Swaps in a minibinder against an archaeal peroxiredoxin

The target is a thioredoxin-dependent peroxiredoxin from Archaea.

Target sequence: MQATTSIQTGTRAPEFTSLLTTGDVVKLEDYKGKKVVLYFYPKDDTPGCTIEACGLRDQYAKIRELGAEVLGVSVDNVVSHQHFTQKFNLPFQLVADSDKSITRAYGVLNEKSNMARRVTFIIDEKGIVEKVFDPVKADAHTQQVIDALSQ

Starting binder sequence: SLEALRRIRRLKRLYDRKHIRFDRIFKILERLKKQGKDPKKIKRLQKEVYALNDEMEAIYAEILDLIQQL

Backbone model:
Amino acid sequence: MQATTSIQTGTRAPEFTSLLTTGDVVKLEDYKGKKVVLYFYPKDDTPGCTIEACGLRDQYAKIRELGAEVLGVSVDNVVSHQHFTQKFNLPFQLVADSDKSITRAYGVLNEKSNMARRVTFIIDEKGIVEKVFDPVKADAHTQQVIDALSQ
Amino acid sequence: SLEALRRIRRLKRLYDRKHIRFDRIFKILERLKKQGKDPKKIKRLQKEVYALNDEMEAIYAEILDLIQQL
Repeated sequence: MQATTSIQTGTRAPEFTSLLTTGDVVKLEDYKGKKVVLYFYPKDDTPGCTIEACGLRDQYAKIRELGAEVLGVSVDNVVSHQHFTQKFNLPFQLVADSDKSITRAYGVLNEKSNMARRVTFIIDEKGIVEKVFDPVKADAHTQQVIDALSQ
Repeated sequence: SLEALRRIRRLKRLYDRKHIRFDRIFKILERLKKQGKDPKKIKRLQKEVYALNDEMEAIYAEILDLIQQL
């Protein structure tokens, strides 16, 4: 069983450059000035990941009102993210961490499955980790995010 | 082993059947929530969706353990 992430609140979130669902390049630094709900999940179009993504989708207007953006990260590629997004009408971007570099940098790689563990970071407007949920249960996730952003 | 491979195949078939059922129920649940209809049915379907997720995660974990034995 892999240990929990070593990333702690009060530390700078690891920077990254990767591809979004749209195929556009993203850097975490692009989100300076907003909070980011950076949530890691194992695999597109699986039940837990669907529950989690659709929960965030249903509360997306509220999350935006609270000053945050949502980014989902999995080891799936851009094409997979496009299909998942289209299937469930997801209004936020997913990050294609196909080489697992982001998943490793955040310490959330499951060594048995070679996929991301279900872990969520809330990153503040300055790029500092404000909250860590490790592990996350898919059916509790959206409320945990809303509660944390409402503090 | 051949025993582990046979069990993995059986578990994958079970996983796939539950996934089909999950997708069907989730689609109905999404439609009912949009229409604001039938709160008793919504509650029942949510429980089934969560139960299917728990069952499928357990199946996947068993598959991973069996793969480690190969």

Every structure and every effect on binding here is a computed prediction, not a measurement.

The first mutant carries N53L and D65Q, both on the binder's second helix. Asn53 rests against target Pro47 and Ile51 and hydrogen bonds to the backbone of target Gly48, while Asp65 forms a salt bridge with target Lys112. Predicted binding outlook: likely negative, so the starting design remains the incumbent. Leu53 touches the same residues but its side chain cannot hydrogen bond, and Gln65 has no lasting contact. Binder His19 also loses a hydrogen bond to the backbone of target Asp45. The missing polar interactions probably explain the loss, though either swap could be responsible.

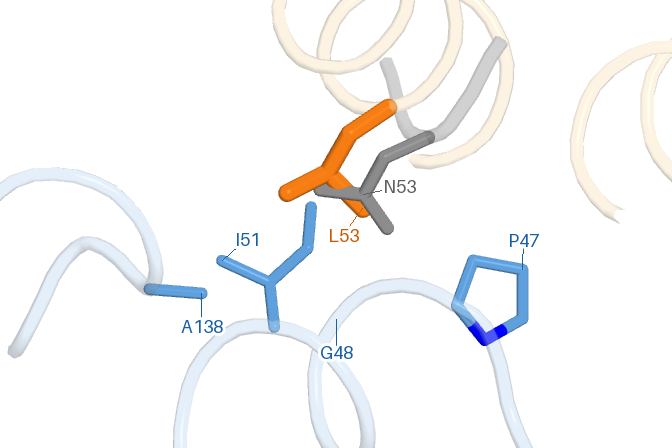
N53L beside target Pro47, Gly48, Ile51 and Ala138, with the old side chain gray, the new one orange and target residues blue. In every panel, a dashed line is a polar contact in that particular model; the discussion ignores those that don't recur across predictions.

On the first helix, F22Y is paired with E30Y. Phe22 lies against target Pro47, Thr50 and Ile51, and Glu30 forms a salt bridge with target Arg57, close to the like-charged Asp58. Incorporating these swaps is predicted to reduce affinity sharply. The binder has no reliable placement, so new contacts cannot be read. A hydroxyl pushed into a largely nonpolar patch and the loss of a charge pair are both plausible causes.

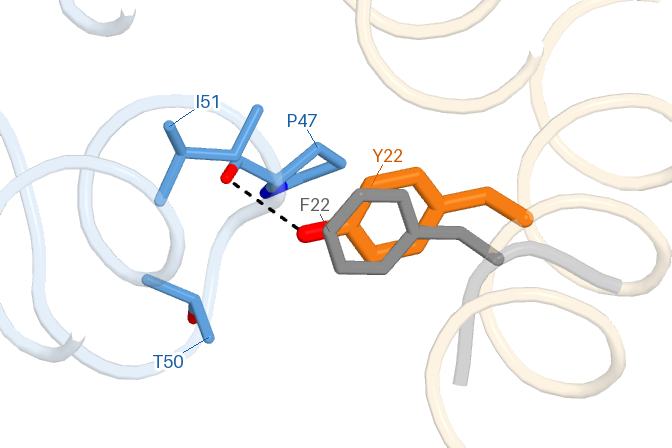
F22Y with target Pro47, Thr50 and Ile51.

L64M and Q68H sit near the end of the second helix, where Leu64 leans on target Ser113 and Gln68 grazes target Lys112. When the pair is modeled, the complex is destabilized. His68 contacts target Lys112 and hydrogen bonds to its backbone, but Met64 only brushes that lysine and Ser113. The new bond may not make up for looser packing by the flexible methionine.

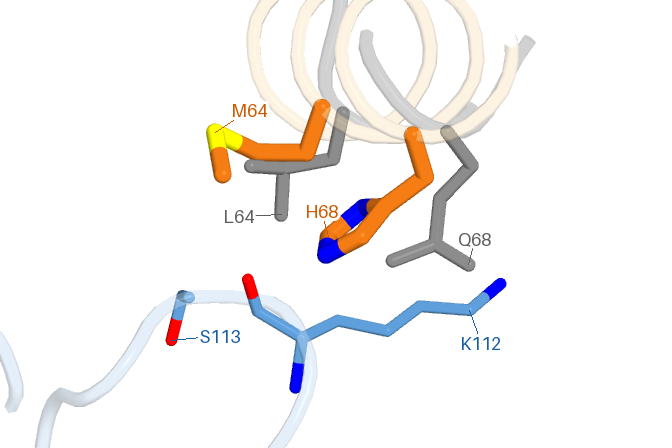
L64M and Q68H with target Lys112 and Ser113.

A4I replaces a first-helix alanine that has no lasting contact with the target. What it produces in the prediction is essentially unaltered binding, and the swap is not kept. Ile4 makes no steady contact either, so its extra bulk presumably has nothing to act on.

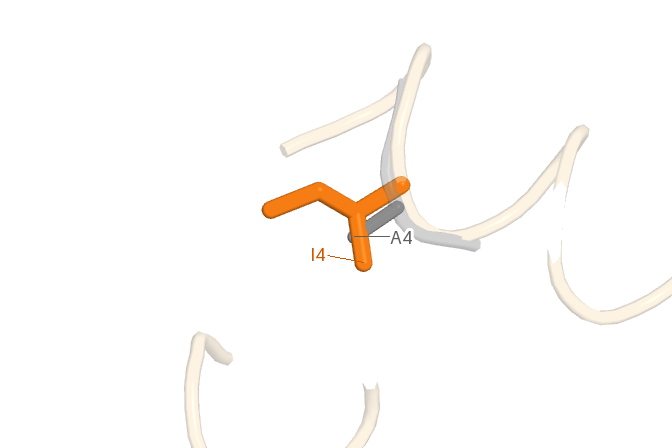
A4I, with no target residue near enough to draw.

The next mutant combines L14E on the first helix with A61E on the second. Neither Leu14 nor Ala61 steadily touches the target. Predicted binding outlook: likely positive, and this mutant becomes the incumbent. Glu14 stays off the interface, while Glu61 grazes target Asn110 and Lys112. Binder His19 loses its hydrogen bond to target Asp45, and binder Asp23 loses both its unfavorable closeness to that acid and its salt bridge with target Lys87. An acid near the target's lysine-bearing loop may help, but the contacts do not clearly explain the gain or assign it to one swap.

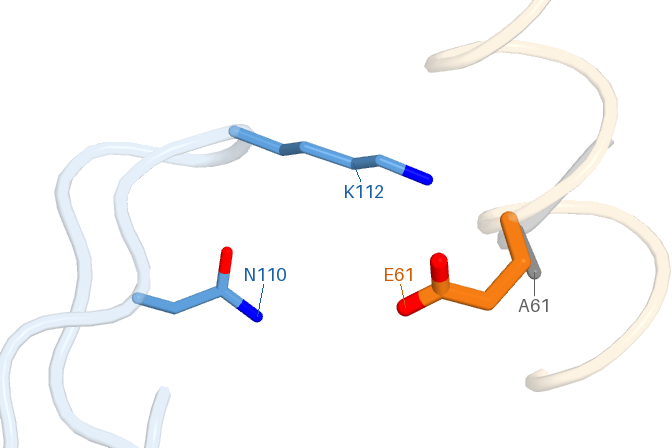
A61E with target Asn110 and Lys112.

F22L and D65H change the ring that covers target Pro47, Thr50 and Ile51 and the acid that pairs with target Lys112. Incorporating them is expected to reduce affinity greatly. No dependable bound arrangement emerges. Leucine may be too small to cover the patch, and histidine cannot supply the negative charge, but the two effects are not separated.

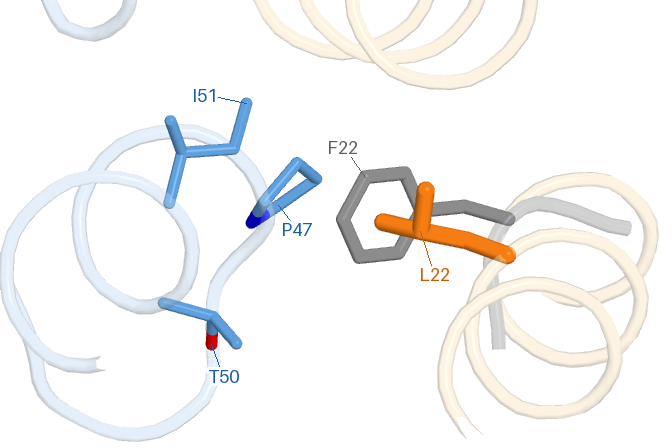
F22L with target Pro47, Thr50 and Ile51.

E30N alone replaces the glutamate that bridges to target Arg57 near target Asp58. When it is modeled, the complex is destabilized. The shorter, neutral Asn30 scarcely reaches the arginine, although binder Phe26 gains contact with target Ile51. The salt bridge appears to be worth more than any relief from repulsion by the neighboring acid.

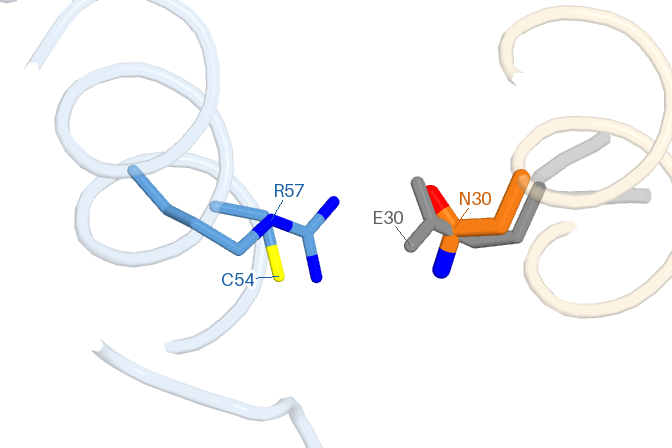
E30N with target Cys54 and Arg57.

E57V comes with L64F. In the incumbent, Glu57 forms a salt bridge with target Arg118, and Leu64 lies against target Lys112 and Ser113. What the pair produces is much weaker predicted binding. Phe64 keeps both loop contacts, whereas Val57 has no steady partner. Several other contacts shift, and binder Lys33 loses a salt bridge with target Asp58. Removing the acid at position 57 is the likelier cause, though strain from the larger ring cannot be excluded.

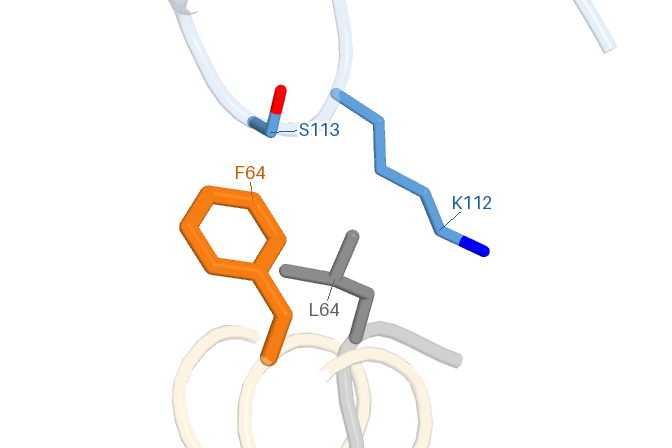
L64F with target Lys112 and Ser113.

E57D shortens that same partner of target Arg118, and the accompanying E61Y replaces the glutamate that skims target Asn110 and Lys112. Predicted binding outlook: likely strongly negative. Asp57 keeps the charge but holds no contact, and Tyr61 only brushes target Asn110. Aspartate is one methylene shorter than glutamate, which suggests that reach matters as well as charge, although the tyrosine may share the blame.

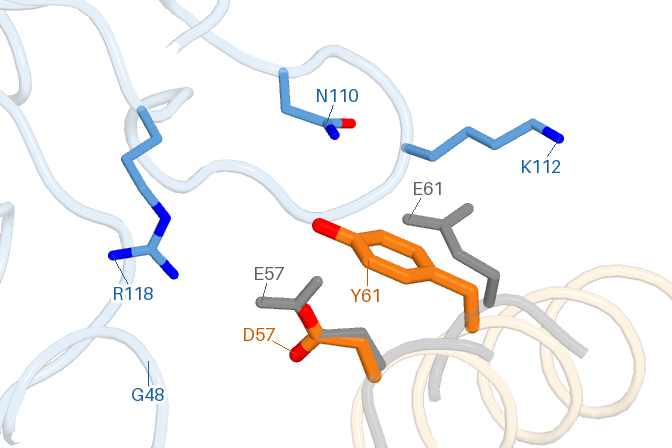
E57D and E61Y with target Gly48, Asn110, Lys112 and Arg118.

F22W enlarges the binder ring that sits on target Pro47, Thr50 and Ile51. Incorporating it is predicted to boost affinity, and it joins L14E and A61E in the incumbent. Trp22 touches the same target residues, and the only addition elsewhere is a like-charge approach of binder Asp54 to target Asp139. Because the swap is made alone, the gain belongs to it. The broader indole probably covers the proline ring and nearby nonpolar groups more fully.

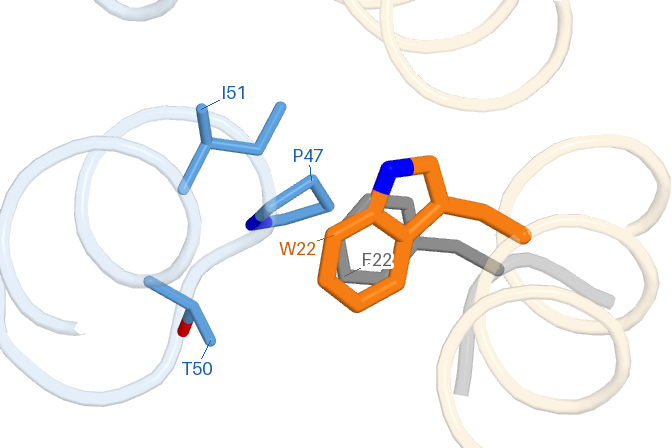
F22W with target Pro47, Thr50 and Ile51.

E30N returns, now with E61N. Glu30 still pairs with target Arg57, and Glu61 lightly touches target Asn110. When this mutant is modeled, the complex is strongly destabilized. Asn30 hydrogen bonds to the arginine, and Asn61 has no steady contact. A neutral hydrogen bond seems a poor substitute for the salt bridge. The loss is larger than for E30N alone, hinting that the charge at 61 matters, but the incumbent has also changed in between.

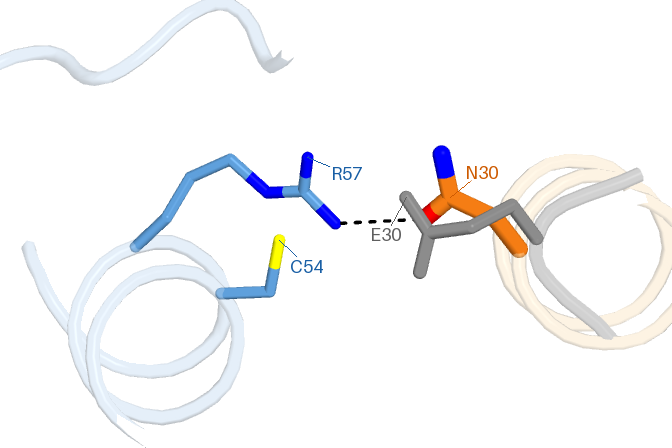
E30N with target Cys54 and Arg57.

I25S puts a small polar residue in place of a first-helix isoleucine with no steady target contact. The computed result is about the same binding, and the incumbent stands. Ser25 also stays clear of the target, which probably explains the indifference.

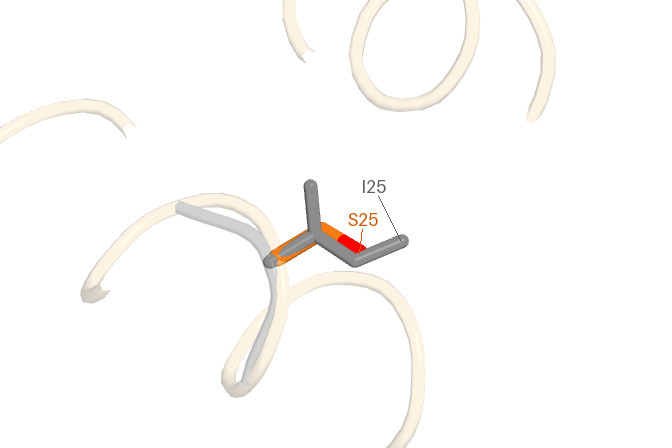
I25S, with no target residue near enough to draw.

Y60T removes a second-helix ring that rests on target Met115. Predicted binding outlook: likely neutral, and the swap is not carried forward. Thr60 loses the contact without making another. Packing against this loop methionine apparently contributes little, a reminder that a visible contact need not be an important one.

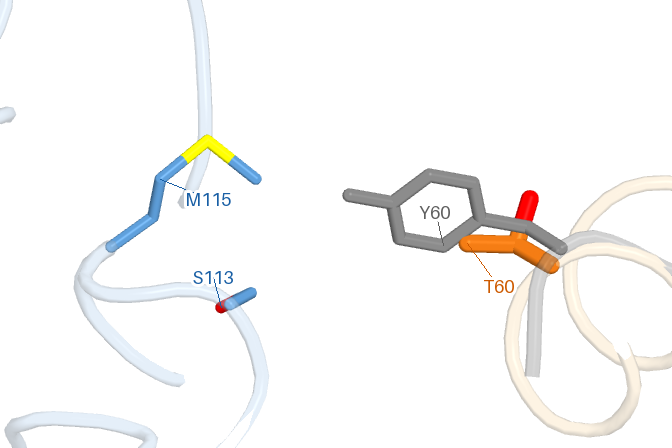
Y60T with target Ser113 and Met115.

F26S is combined with Q68M. Phe26 nestles against target Thr50, Cys54 and Phe88, while Gln68 now lies along target Lys112. Incorporating both is expected to reduce affinity. Neither Ser26 nor Met68 keeps a steady contact. Serine probably leaves a hydrophobic patch uncovered, although the lost loop contact may add to the cost.

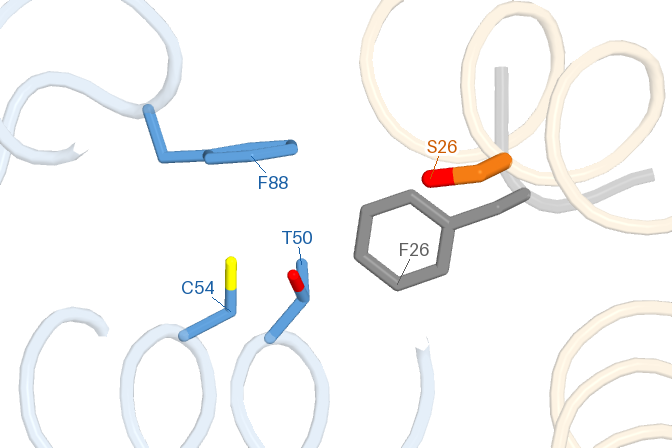
F26S with target Thr50, Cys54 and Phe88.

D54K and E57H replace neighboring acids on the second helix. Asp54 pairs with target Lys137 near target Asp139, and Glu57 pairs with target Arg118. When the swaps are modeled, the complex is severely destabilized. The binder cannot be placed with confidence. Both salt bridges are presumably forfeited, and Lys54 would face a target lysine, a penalty that attraction to the nearby aspartate may not offset.

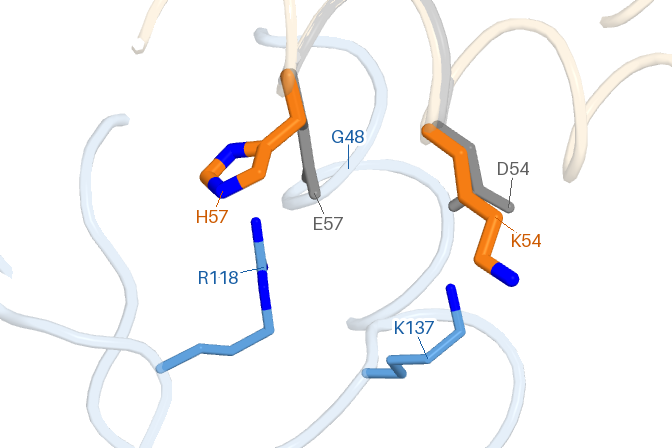
D54K and E57H laid onto the incumbent's pose, with target Gly48, Arg118 and Lys137.

The next mutant has K33R and D65R. Lys33 bridges to target Asp58 while sitting near target Arg57, and Asp65 bridges to target Lys112. What the arginines produce is far weaker predicted binding. Neither holds a target contact. Position 65 now presents a positive charge to a lysine, and the bulkier Arg33 may fit poorly beside the target's own arginine. Their separate costs are unknown.

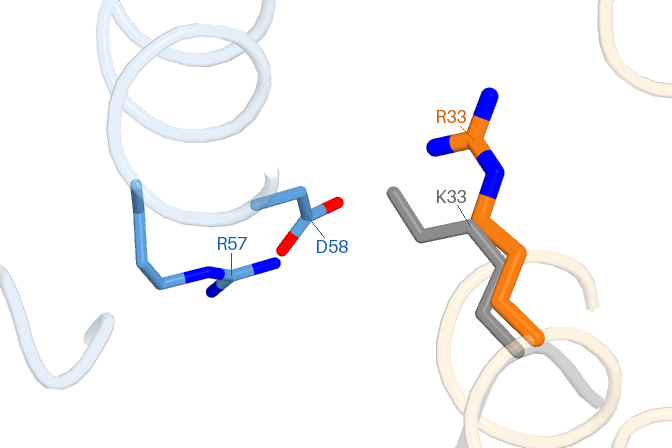
K33R with target Arg57 and Asp58.

Y50F is tried together with Y60T. Tyr50 lies against target Ile51 and Asp139, and Tyr60 against target Met115. Predicted binding outlook: likely neutral, so the incumbent is unchanged. Phe50 keeps both partners, while Thr60 again lets go of the methionine. Since Y60T alone is also about neutral, the hydroxyl of Tyr50 appears dispensable.

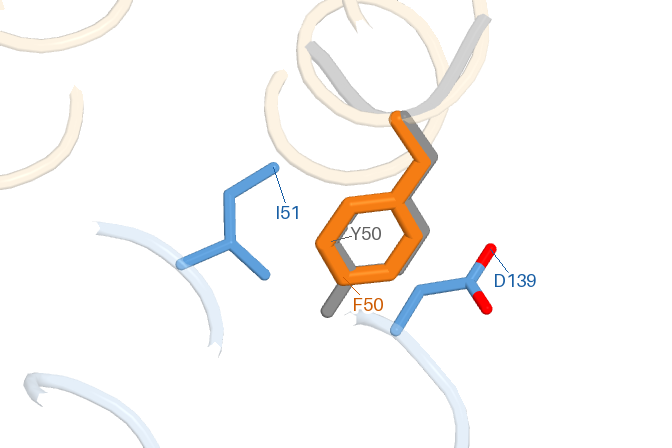
Y50F with target Ile51 and Asp139.

W22L and Y50R replace rings that meet target Ile51 from different binder helices. Trp22 also covers target Pro47 and Thr50, and Tyr50 touches target Asp139. Incorporating these swaps is predicted to reduce affinity steeply. No trustworthy placement is found. Stripping aromatic cover from around the isoleucine is a plausible cause, consistent with the earlier Leu22 mutant, though leucine is never tested alone.

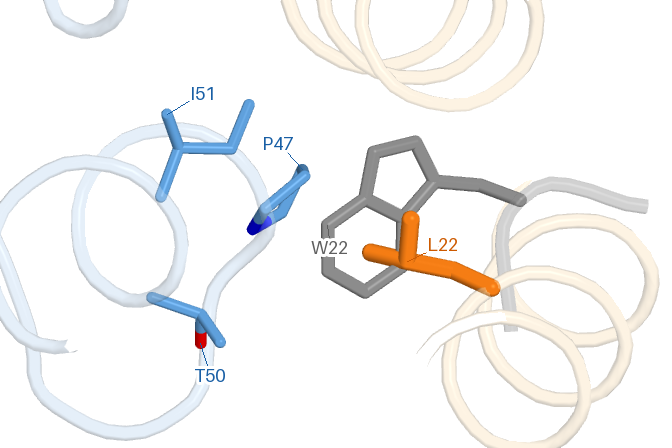
W22L with target Pro47, Thr50 and Ile51.

E48M and I67R alter the second helix at Glu48 and Ile67, neither of which steadily contacts the target. What they produce in the model is tighter binding, and this mutant becomes the incumbent. Met48 and Arg67 also lack steady partners, so the contacts do not explain the gain. A change in overall charge or helix stability is possible, and neither swap can be credited alone.

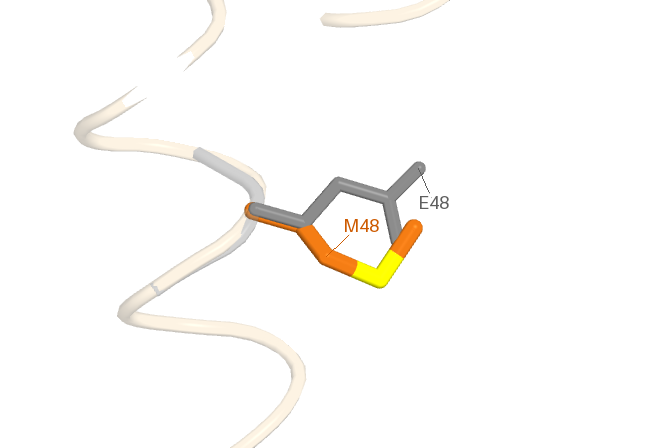
E48M, with no target residue near enough to draw.

This incumbent is the best design overall. It carries L14E, F22W, E48M, A61E and I67R, has a confidently modeled interface, and is predicted to bind far better than the starting design.

Final binder sequence: SLEALRRIRRLKREYDRKHIRWDRIFKILERLKKQGKDPKKIKRLQKMVYALNDEMEAIYEEILDLRQQL

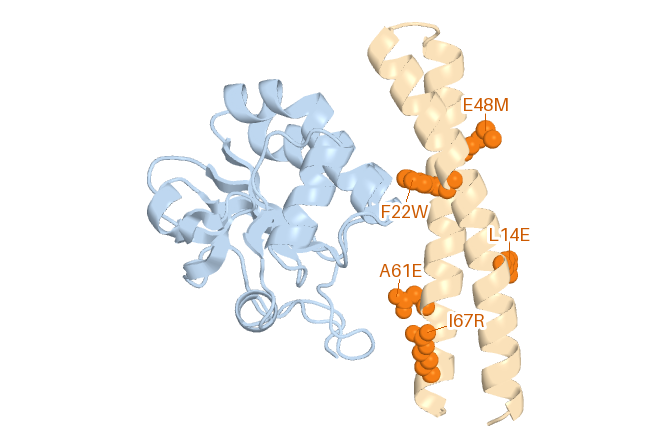
The whole final complex, with the target pale blue, the binder pale orange and the side chains that differ from the start as orange spheres.

The predictions favor a binder that lays aromatic rings over the target's helical patch of Pro47, Thr50, Ile51, Cys54 and Phe88. Tryptophan at binder position 22 is the one improvement traced to a single swap. Phenylalanine suits position 26, and either tyrosine or phenylalanine serves at 50. Binder His19, Val49 and Met56 add packing but are untested, and Asn53 appears useful for its hydrogen bond to the backbone of target Gly48.

Around that patch, the predictions favor acids facing the target's basic residues: binder Glu30 with target Arg57, and likewise Asp54 with Lys137, Glu57 with Arg118 and Asp65 with Lys112. Binder Lys33 supplies the reverse pairing with target Asp58. The evidence is most direct for Glu30, since the others are changed only in double mutants, and position 57 seems to need glutamate's full length. An acid at 61 may also help.

The changes to avoid, by these predictions, are shrinking the rings at binder positions 22 and 26, trading Asn53 for leucine, and neutralizing, shortening or reversing the bridging acids. Positions 4, 25 and 60 tolerate the swaps tried. The pairs L14E with A61E and E48M with I67R are favored as well, although direct contacts say little about why.